A binder for this site on a DUF488 domain-containing protein faces a mixed chemical problem. The target's helices set hydrophobic side chains among charged ones, and a long loop runs from an arginine-rich stretch into a largely nonpolar one. Covering such a surface means shielding its greasy parts while leaving its charges either paired or in water.

Target sequence: MARAARQPIRLKRVYDPAEPGDGQRLLVDGVWPRGKTKQELAIEAWLRSLAPSAGLRRWFGHDPARWEDFRARYFEELAANPDGLARLRTYLDRGPVTLLYAARDEEHNNAVALRDFLMLARRSGPAGRQAGATPRTLPGVRGNA

The starting design is a three-helix minibinder of 63 residues: GPPSFDDYVAFARSVLDHYTPRERRAVVAEVKRELRRVAGQGSREAKQHRIYLRFLIRFLESL

Here is the predicted structure of the unmutated complex.
Amino acid sequence: MARAARQPIRLKRVYDPAEPGDGQRLLVDGVWPRGKTKQELAIEAWLRSLAPSAGLRRWFGHDPARWEDFRARYFEELAANPDGLARLRTYLDRGPVTLLYAARDEEHNNAVALRDFLMLARRSGPAGRQAGATPRTLPGVRGNA
Amino acid sequence: GPPSFDDYVAFARSVLDHYTPRERRAVVAEVKRELRRVAGQGSREAKQHRIYLRFLIRFLESL
């Protein structure tokens, strides 16, 4: 069946209240949130294998200056993890999803990066072929011998 | 100014939207050539460029 009208992927901190509109609540951190039981989180699953590697997480260290490089390295890890992505897709196919994370920075965290990767990896909807559109040029290319 | 990682993501999206699998392989070959061209350059911009090119290669090959 067509997948062009997929539900938005929501993000929520584990320390914010669960709400009925959250749908399937999936924890995507590599470490269990401090102070929370499984019942309190009301999670459908813990997708630990989709978390950034421990080395990458430690290198990032919540440093906003490293955010763009973190995203690039994490995207590479995700692209190398088809089994983890396939598991997540089974939840996405069932209905709405909320990705849960513990980080205090709500803009620069692994759940934000994962959602961004998923949006990139989705093919365009039924109107995804754009007549007359040309691909962008490769960024950063400089004339050089 | 210098491109951000978002520019590389937009490039990847454009390739997915407009190119066949065969054409994507040609794009990957071009990206690999660029990665080789900038190998060994020491500037911060060159190091970032290589990180972002590696993402492009891995991502486009995973499809």

Every structure and every effect on binding described here comes from a computational prediction of the interface, with nothing measured. Each variant is built on and compared with the reference, the best design up to that point. All mutations are in the binder.

## Position 55: tyrosine

What does Phe55Tyr, which adds a hydroxyl to a ring in helix 3, do to the starting design?

It is predicted to be strongly deleterious. Phe55 rests against the target's Phe75 and Leu120, whereas the variant cannot be placed reliably on the target. A plausible reason is that this nonpolar patch offers the hydroxyl neither room nor a partner.

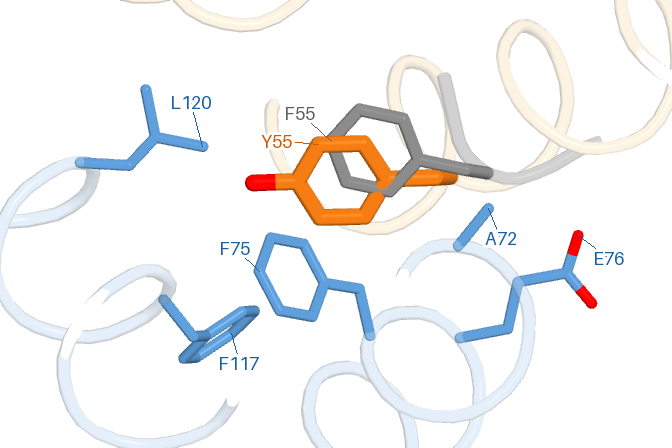
Phe55Tyr is shown with the old side chain in gray, the new one in orange and target residues, including Phe75 and Leu120, in blue. Dashes in these pictures mark polar contacts in a single prediction; the text counts only contacts that most of the models share.

## Position 18: valine

How does His18Val, in helix 1, compare with the start?

It ranks about the same and is not kept. Histidine lies against the target's Ala133 and Pro135, while valine only grazes Arg129. Other contacts shift too: binder Tyr8 gains target Leu138, and binder Ser14 loses its hydrogen bond to the target's Arg136 backbone. The histidine's packing appears dispensable.

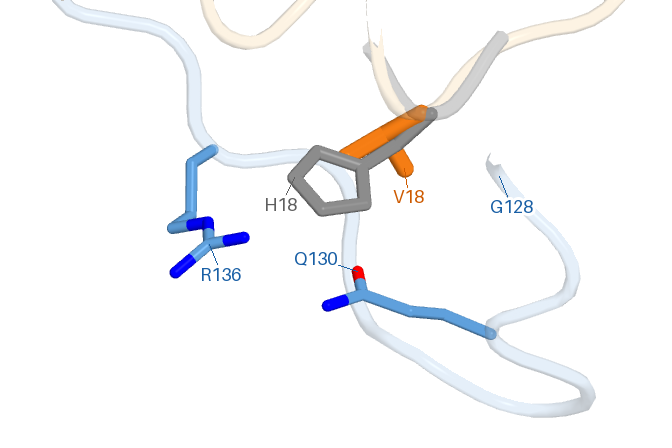
His18Val is shown near target Gly128, Gln130 and Arg136, with the old binder overlaid on the new pose.

## Position 11: tyrosine

What follows when Phe11Tyr adds a hydroxyl in helix 1?

Predicted affinity increases, and this variant becomes the reference. Both rings lie along the target loop from Arg136 through Thr137 and Leu138 to Pro139, so the contacts do not explain the gain.

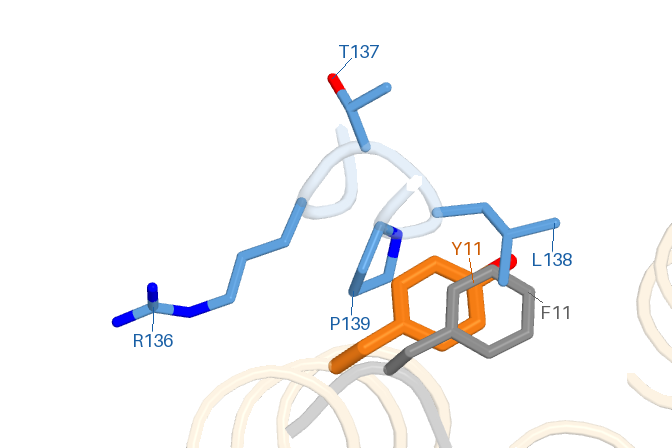
Phe11Tyr is shown beside target Arg136, Thr137, Leu138 and Pro139.

## Position 11: leucine

How does Tyr11Leu, which makes the same position aliphatic, fare?

It scores below the reference, so Tyr11 stays. Where tyrosine covers the target from Arg136 to Pro139, leucine merely brushes Leu138 and Pro139. A new hydrogen bond from binder Tyr8 to the target's Pro139 backbone does not make up the difference. This stretch of loop seems to prefer a broad, flat ring.

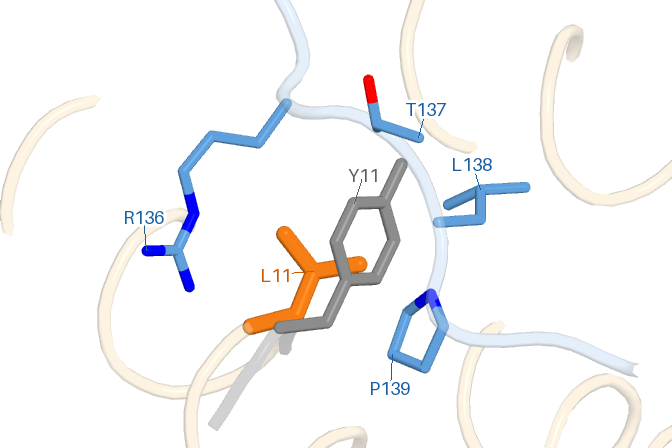
Tyr11Leu is shown with target residues Arg136 through Pro139.

## Position 17: glutamate

Asp17Glu lengthens an acidic side chain in helix 1 by one methylene. What is the effect?

It is expected to hurt badly and is dropped. In the reference, Asp17 makes only glancing contact with target Arg123, and with glutamate no dependable complex emerges. So faint a contact does not account for the loss. Asp17 does hydrogen-bond to target Ser124 in the starting design, which hints that the carboxylate's reach matters.

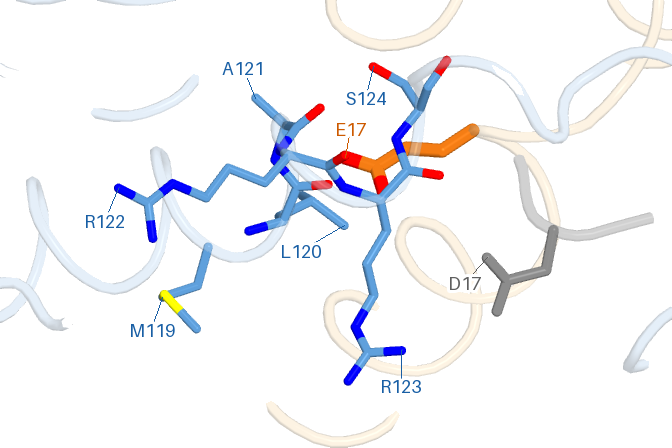
Asp17Glu is overlaid on the earlier design's pose, near target Arg122, Arg123 and Ser124.

## Position 52: asparagine

What happens when Tyr52Asn puts a small amide in helix 3?

The variant ranks worse, and tyrosine is retained. Tyr52 both hydrogen-bonds to target Asp69 and packs against target Ala72, while asparagine hardly reaches Ala72. An amide can also donate a hydrogen bond, but this one is probably too short to span the gap.

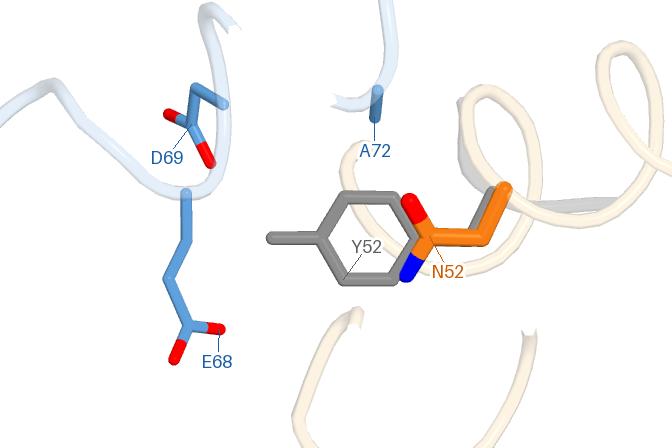
Tyr52Asn is shown with target Glu68, Asp69 and Ala72.

## Position 48: arginine

How does the positive charge introduced by Gln48Arg, in helix 3, affect the design?

It is predicted to be neutral, so the reference keeps glutamine. Gln48 already lies against target Asp69 and hydrogen-bonds to it, and arginine keeps the packing while forming a salt bridge. One polar interaction replaces another, and the cost of stripping water from the charges may cancel any added attraction.

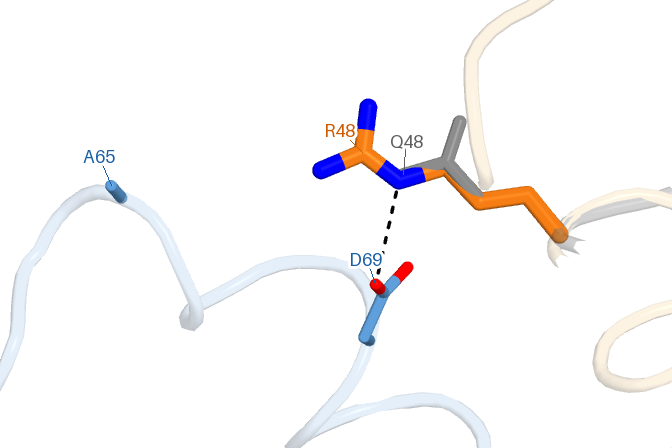
Gln48Arg is shown with target Ala65 and Asp69.

## Position 5: glutamate

What does Phe5Glu do near the start of helix 1?

Predicted affinity decreases sharply. Phe5 nestles among the target's Glu68, Arg71, Ala72 and Phe75, and its backbone hydrogen-bonds to Glu68. The variant has no trustworthy bound arrangement. Although glutamate could in principle pair with Arg71, losing the ring and bringing a like charge toward Glu68 probably cost much more.

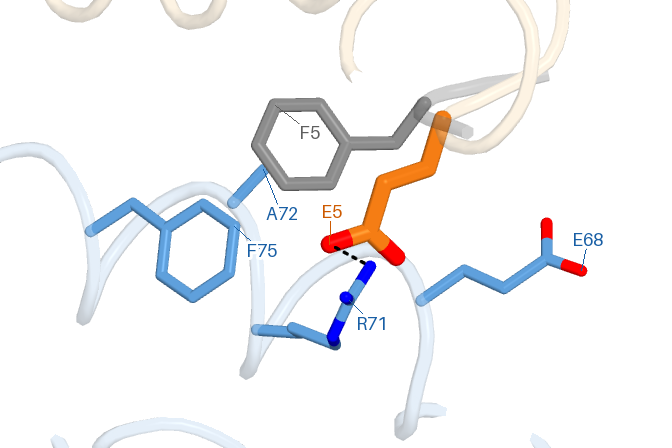
Phe5Glu is shown among target Glu68, Arg71, Ala72 and Phe75.

## Position 5: alanine

And what of Phe5Ala, which is small and uncharged?

It also ranks far worse, so Phe5 stays. Alanine skims the target's Glu68 and Arg71 and no longer reaches Ala72 or Phe75. Among other shifts, binder Tyr52 loses its hydrogen bond to target Asp69. Since no charge is added here, the two variants together suggest that the ring's packing is itself important.

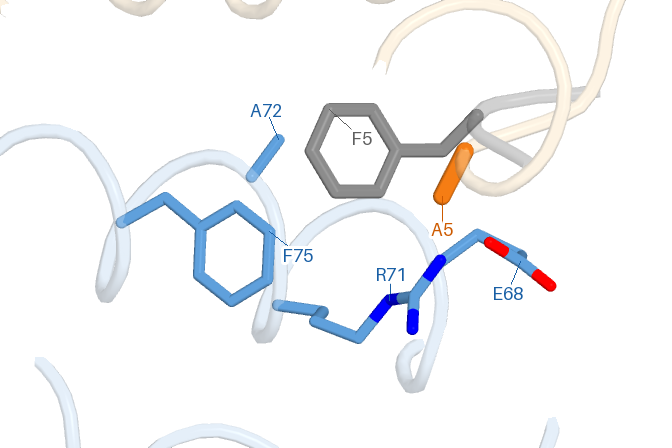
Phe5Ala is shown with target Glu68, Arg71, Ala72 and Phe75.

## Position 16: lysine

Leu16Lys exchanges a hydrophobic side chain in helix 1 for a basic one. How does it rank?

It ranks better and joins Tyr11 in the new reference. Leucine only grazes the target's Leu120, Arg123 and Ser124. Lysine packs against Ala121 and hydrogen-bonds to the backbone of Arg122, just past the end of a target helix, where free carbonyls commonly welcome a positive donor. Binder Arg13 also leaves the like-charged target Arg123 and settles on Leu120, which may contribute.

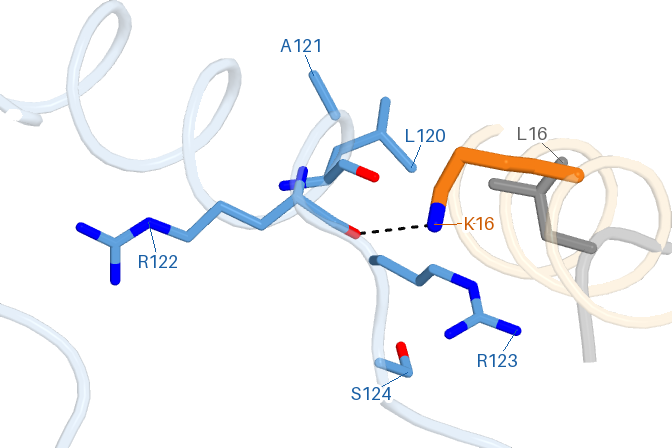
Leu16Lys is shown with target residues Leu120 through Ser124.

## Position 13: tryptophan

What is the result of Arg13Trp, one turn away in helix 1?

It is predicted to be highly deleterious, and arginine remains. Arg13 leans on target Leu120 in the reference, but the tryptophan variant finds no convincing placement. A hydrophobic neighbor does not guarantee room for an indole, and the slender, flexible arginine may fit where a rigid ring cannot.

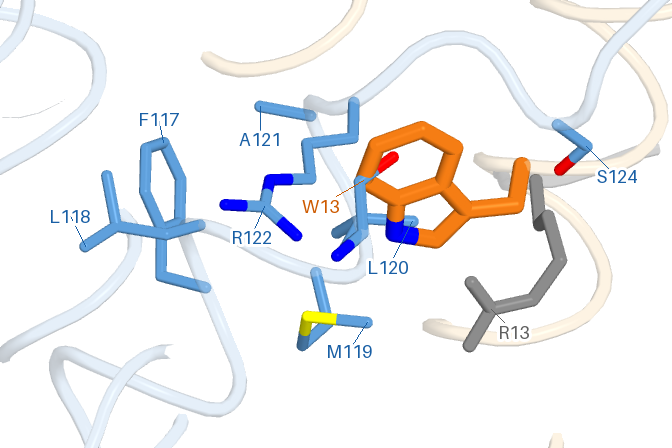
Arg13Trp is overlaid on the earlier design's pose, near target Met119, Leu120 and Ser124.

## Position 55: valine

How does the smaller hydrophobic side chain of Phe55Val perform in helix 3?

It scores far below the reference, which keeps Phe55. Valine still touches target Phe75 and picks up Glu76, but gives up Leu120. Binder Arg13 also loses Leu120, and binder Lys16 loses its hydrogen bond to target Arg122. Taken with the tyrosine result, this suggests that bridging Phe75 and Leu120 takes a ring that is wholly nonpolar.

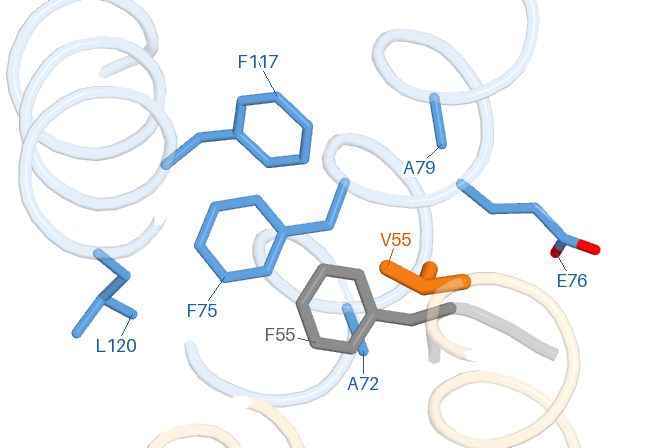
Phe55Val is shown with target residues including Phe75, Glu76 and Leu120.

## Position 59: tryptophan

What does enlarging a helix 3 ring through Phe59Trp do?

It is expected to hurt considerably and is set aside. Phe59 sits against the target's Phe117, Leu120 and Ala121, and tryptophan keeps Phe117 and Leu120 while trading Ala121 for Ala79. That modest exchange hardly explains so large a drop, though the indole may be the wrong shape for the patch.

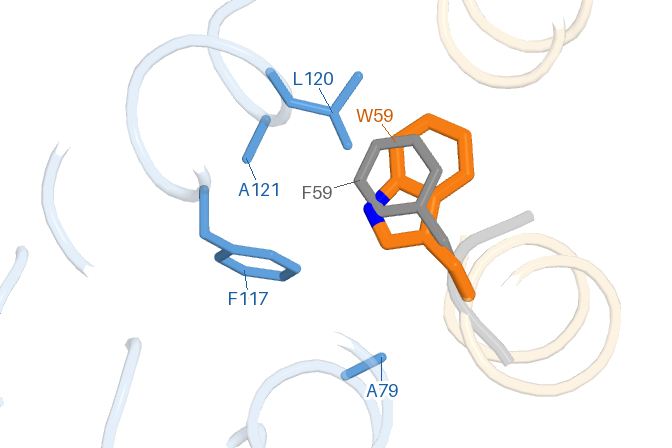
Phe59Trp is shown with target Ala79, Phe117, Leu120 and Ala121.

## Position 16: alanine

What happens when Lys16Ala trims this helix 1 side chain to a methyl group?

Predicted affinity decreases steeply, so Lys16 is kept. Alanine makes no lasting contact with the target, forfeiting both the packing on Ala121 and the hydrogen bond to the Arg122 backbone. Binder Arg13 also returns to the like-charged target Arg123. With leucine and alanine both below lysine, length and a donor at the tip appear to be what count.

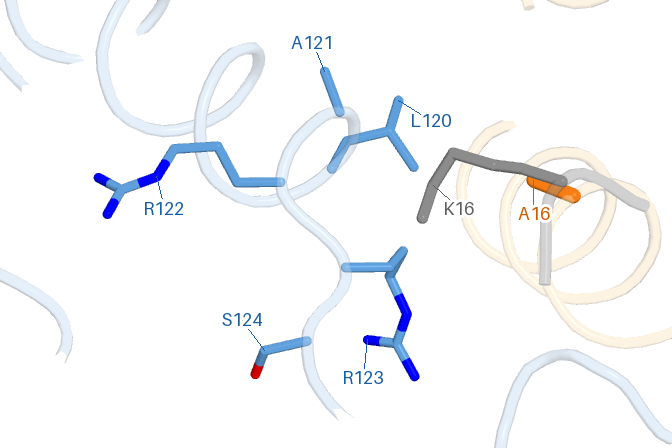
Lys16Ala is shown with target residues including Ala121, Arg122 and Arg123.

## Position 31: glutamate

How does Val31Glu, which puts an acid in helix 2, compare with the reference?

It ranks far worse and is not adopted. Val31 meets Leu138 of the target loop, while the variant's position on the target is too uncertain to assign contacts. Pressing a carboxylate against leucine would probably deprive it of water without supplying a partner.

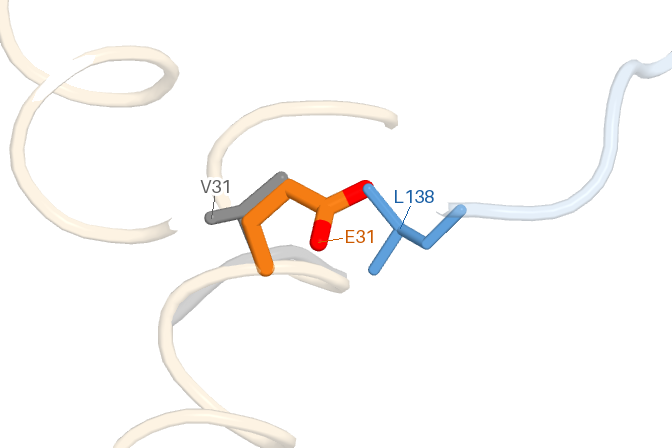
Val31Glu is overlaid on the earlier design's pose, beside target Leu138.

## Position 59: isoleucine

What does Phe59Ile, with its branched aliphatic side chain, do in helix 3?

It is predicted to be strongly deleterious, so Phe59 stays. Isoleucine holds on to the target's Phe117 and Leu120 but misses Ala121, and binder Arg58 loses target Ala80. Both a larger and a smaller hydrophobic residue give up Ala121 and fare poorly, suggesting that shape matters here beyond hydrophobicity.

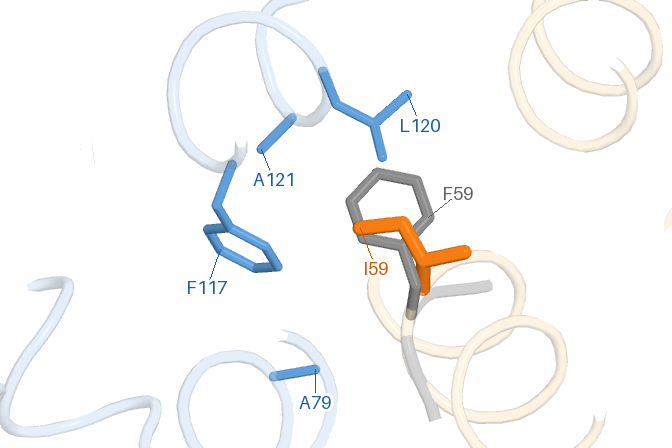
Phe59Ile is shown with target Ala79, Phe117, Leu120 and Ala121.

## What the target asks of a binder

The best design overall is Phe11Tyr + Leu16Lys, which ranks far better than the start and has a confidently predicted interface.

Its sequence: GPPSFDDYVAYARSVKDHYTPRERRAVVAEVKRELRRVAGQGSREAKQHRIYLRFLIRFLESL

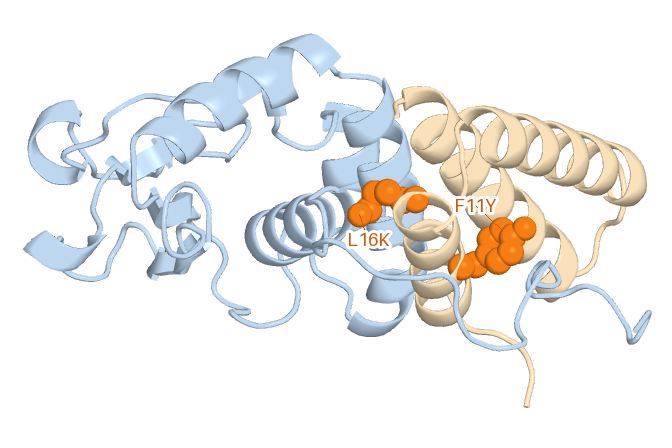
The whole final complex is shown with the target in pale blue, the binder in pale orange and the side chains changed by Phe11Tyr + Leu16Lys as orange spheres.

Against the target's helices, the predictions favor phenylalanine at three binder positions: 5 by target Ala72 and Phe75, 55 across Phe75 and Leu120, and 59 on Phe117, Leu120 and Ala121. Beside them, they favor a tyrosine at binder position 52, long enough to reach target Asp69. Along the target loop, they favor an aromatic ring at position 11, preferably tyrosine, and a nonpolar residue such as valine at 31, facing target Leu138. Where the target's helix gives way to that loop, the preferred binder residues are lysine at 16 to donate a hydrogen bond to the backbone, a flexible arginine at 13 and the short aspartate at 17.

Binder positions 18 and 48 accept the substitutions tried, with no predicted gain. The changes to avoid, according to the predictions, are shrinking the interface aromatics, placing tryptophan at 13 or 59, shortening Lys16, lengthening Asp17, and bringing a hydroxyl to 55 or a carboxylate to 5 or 31.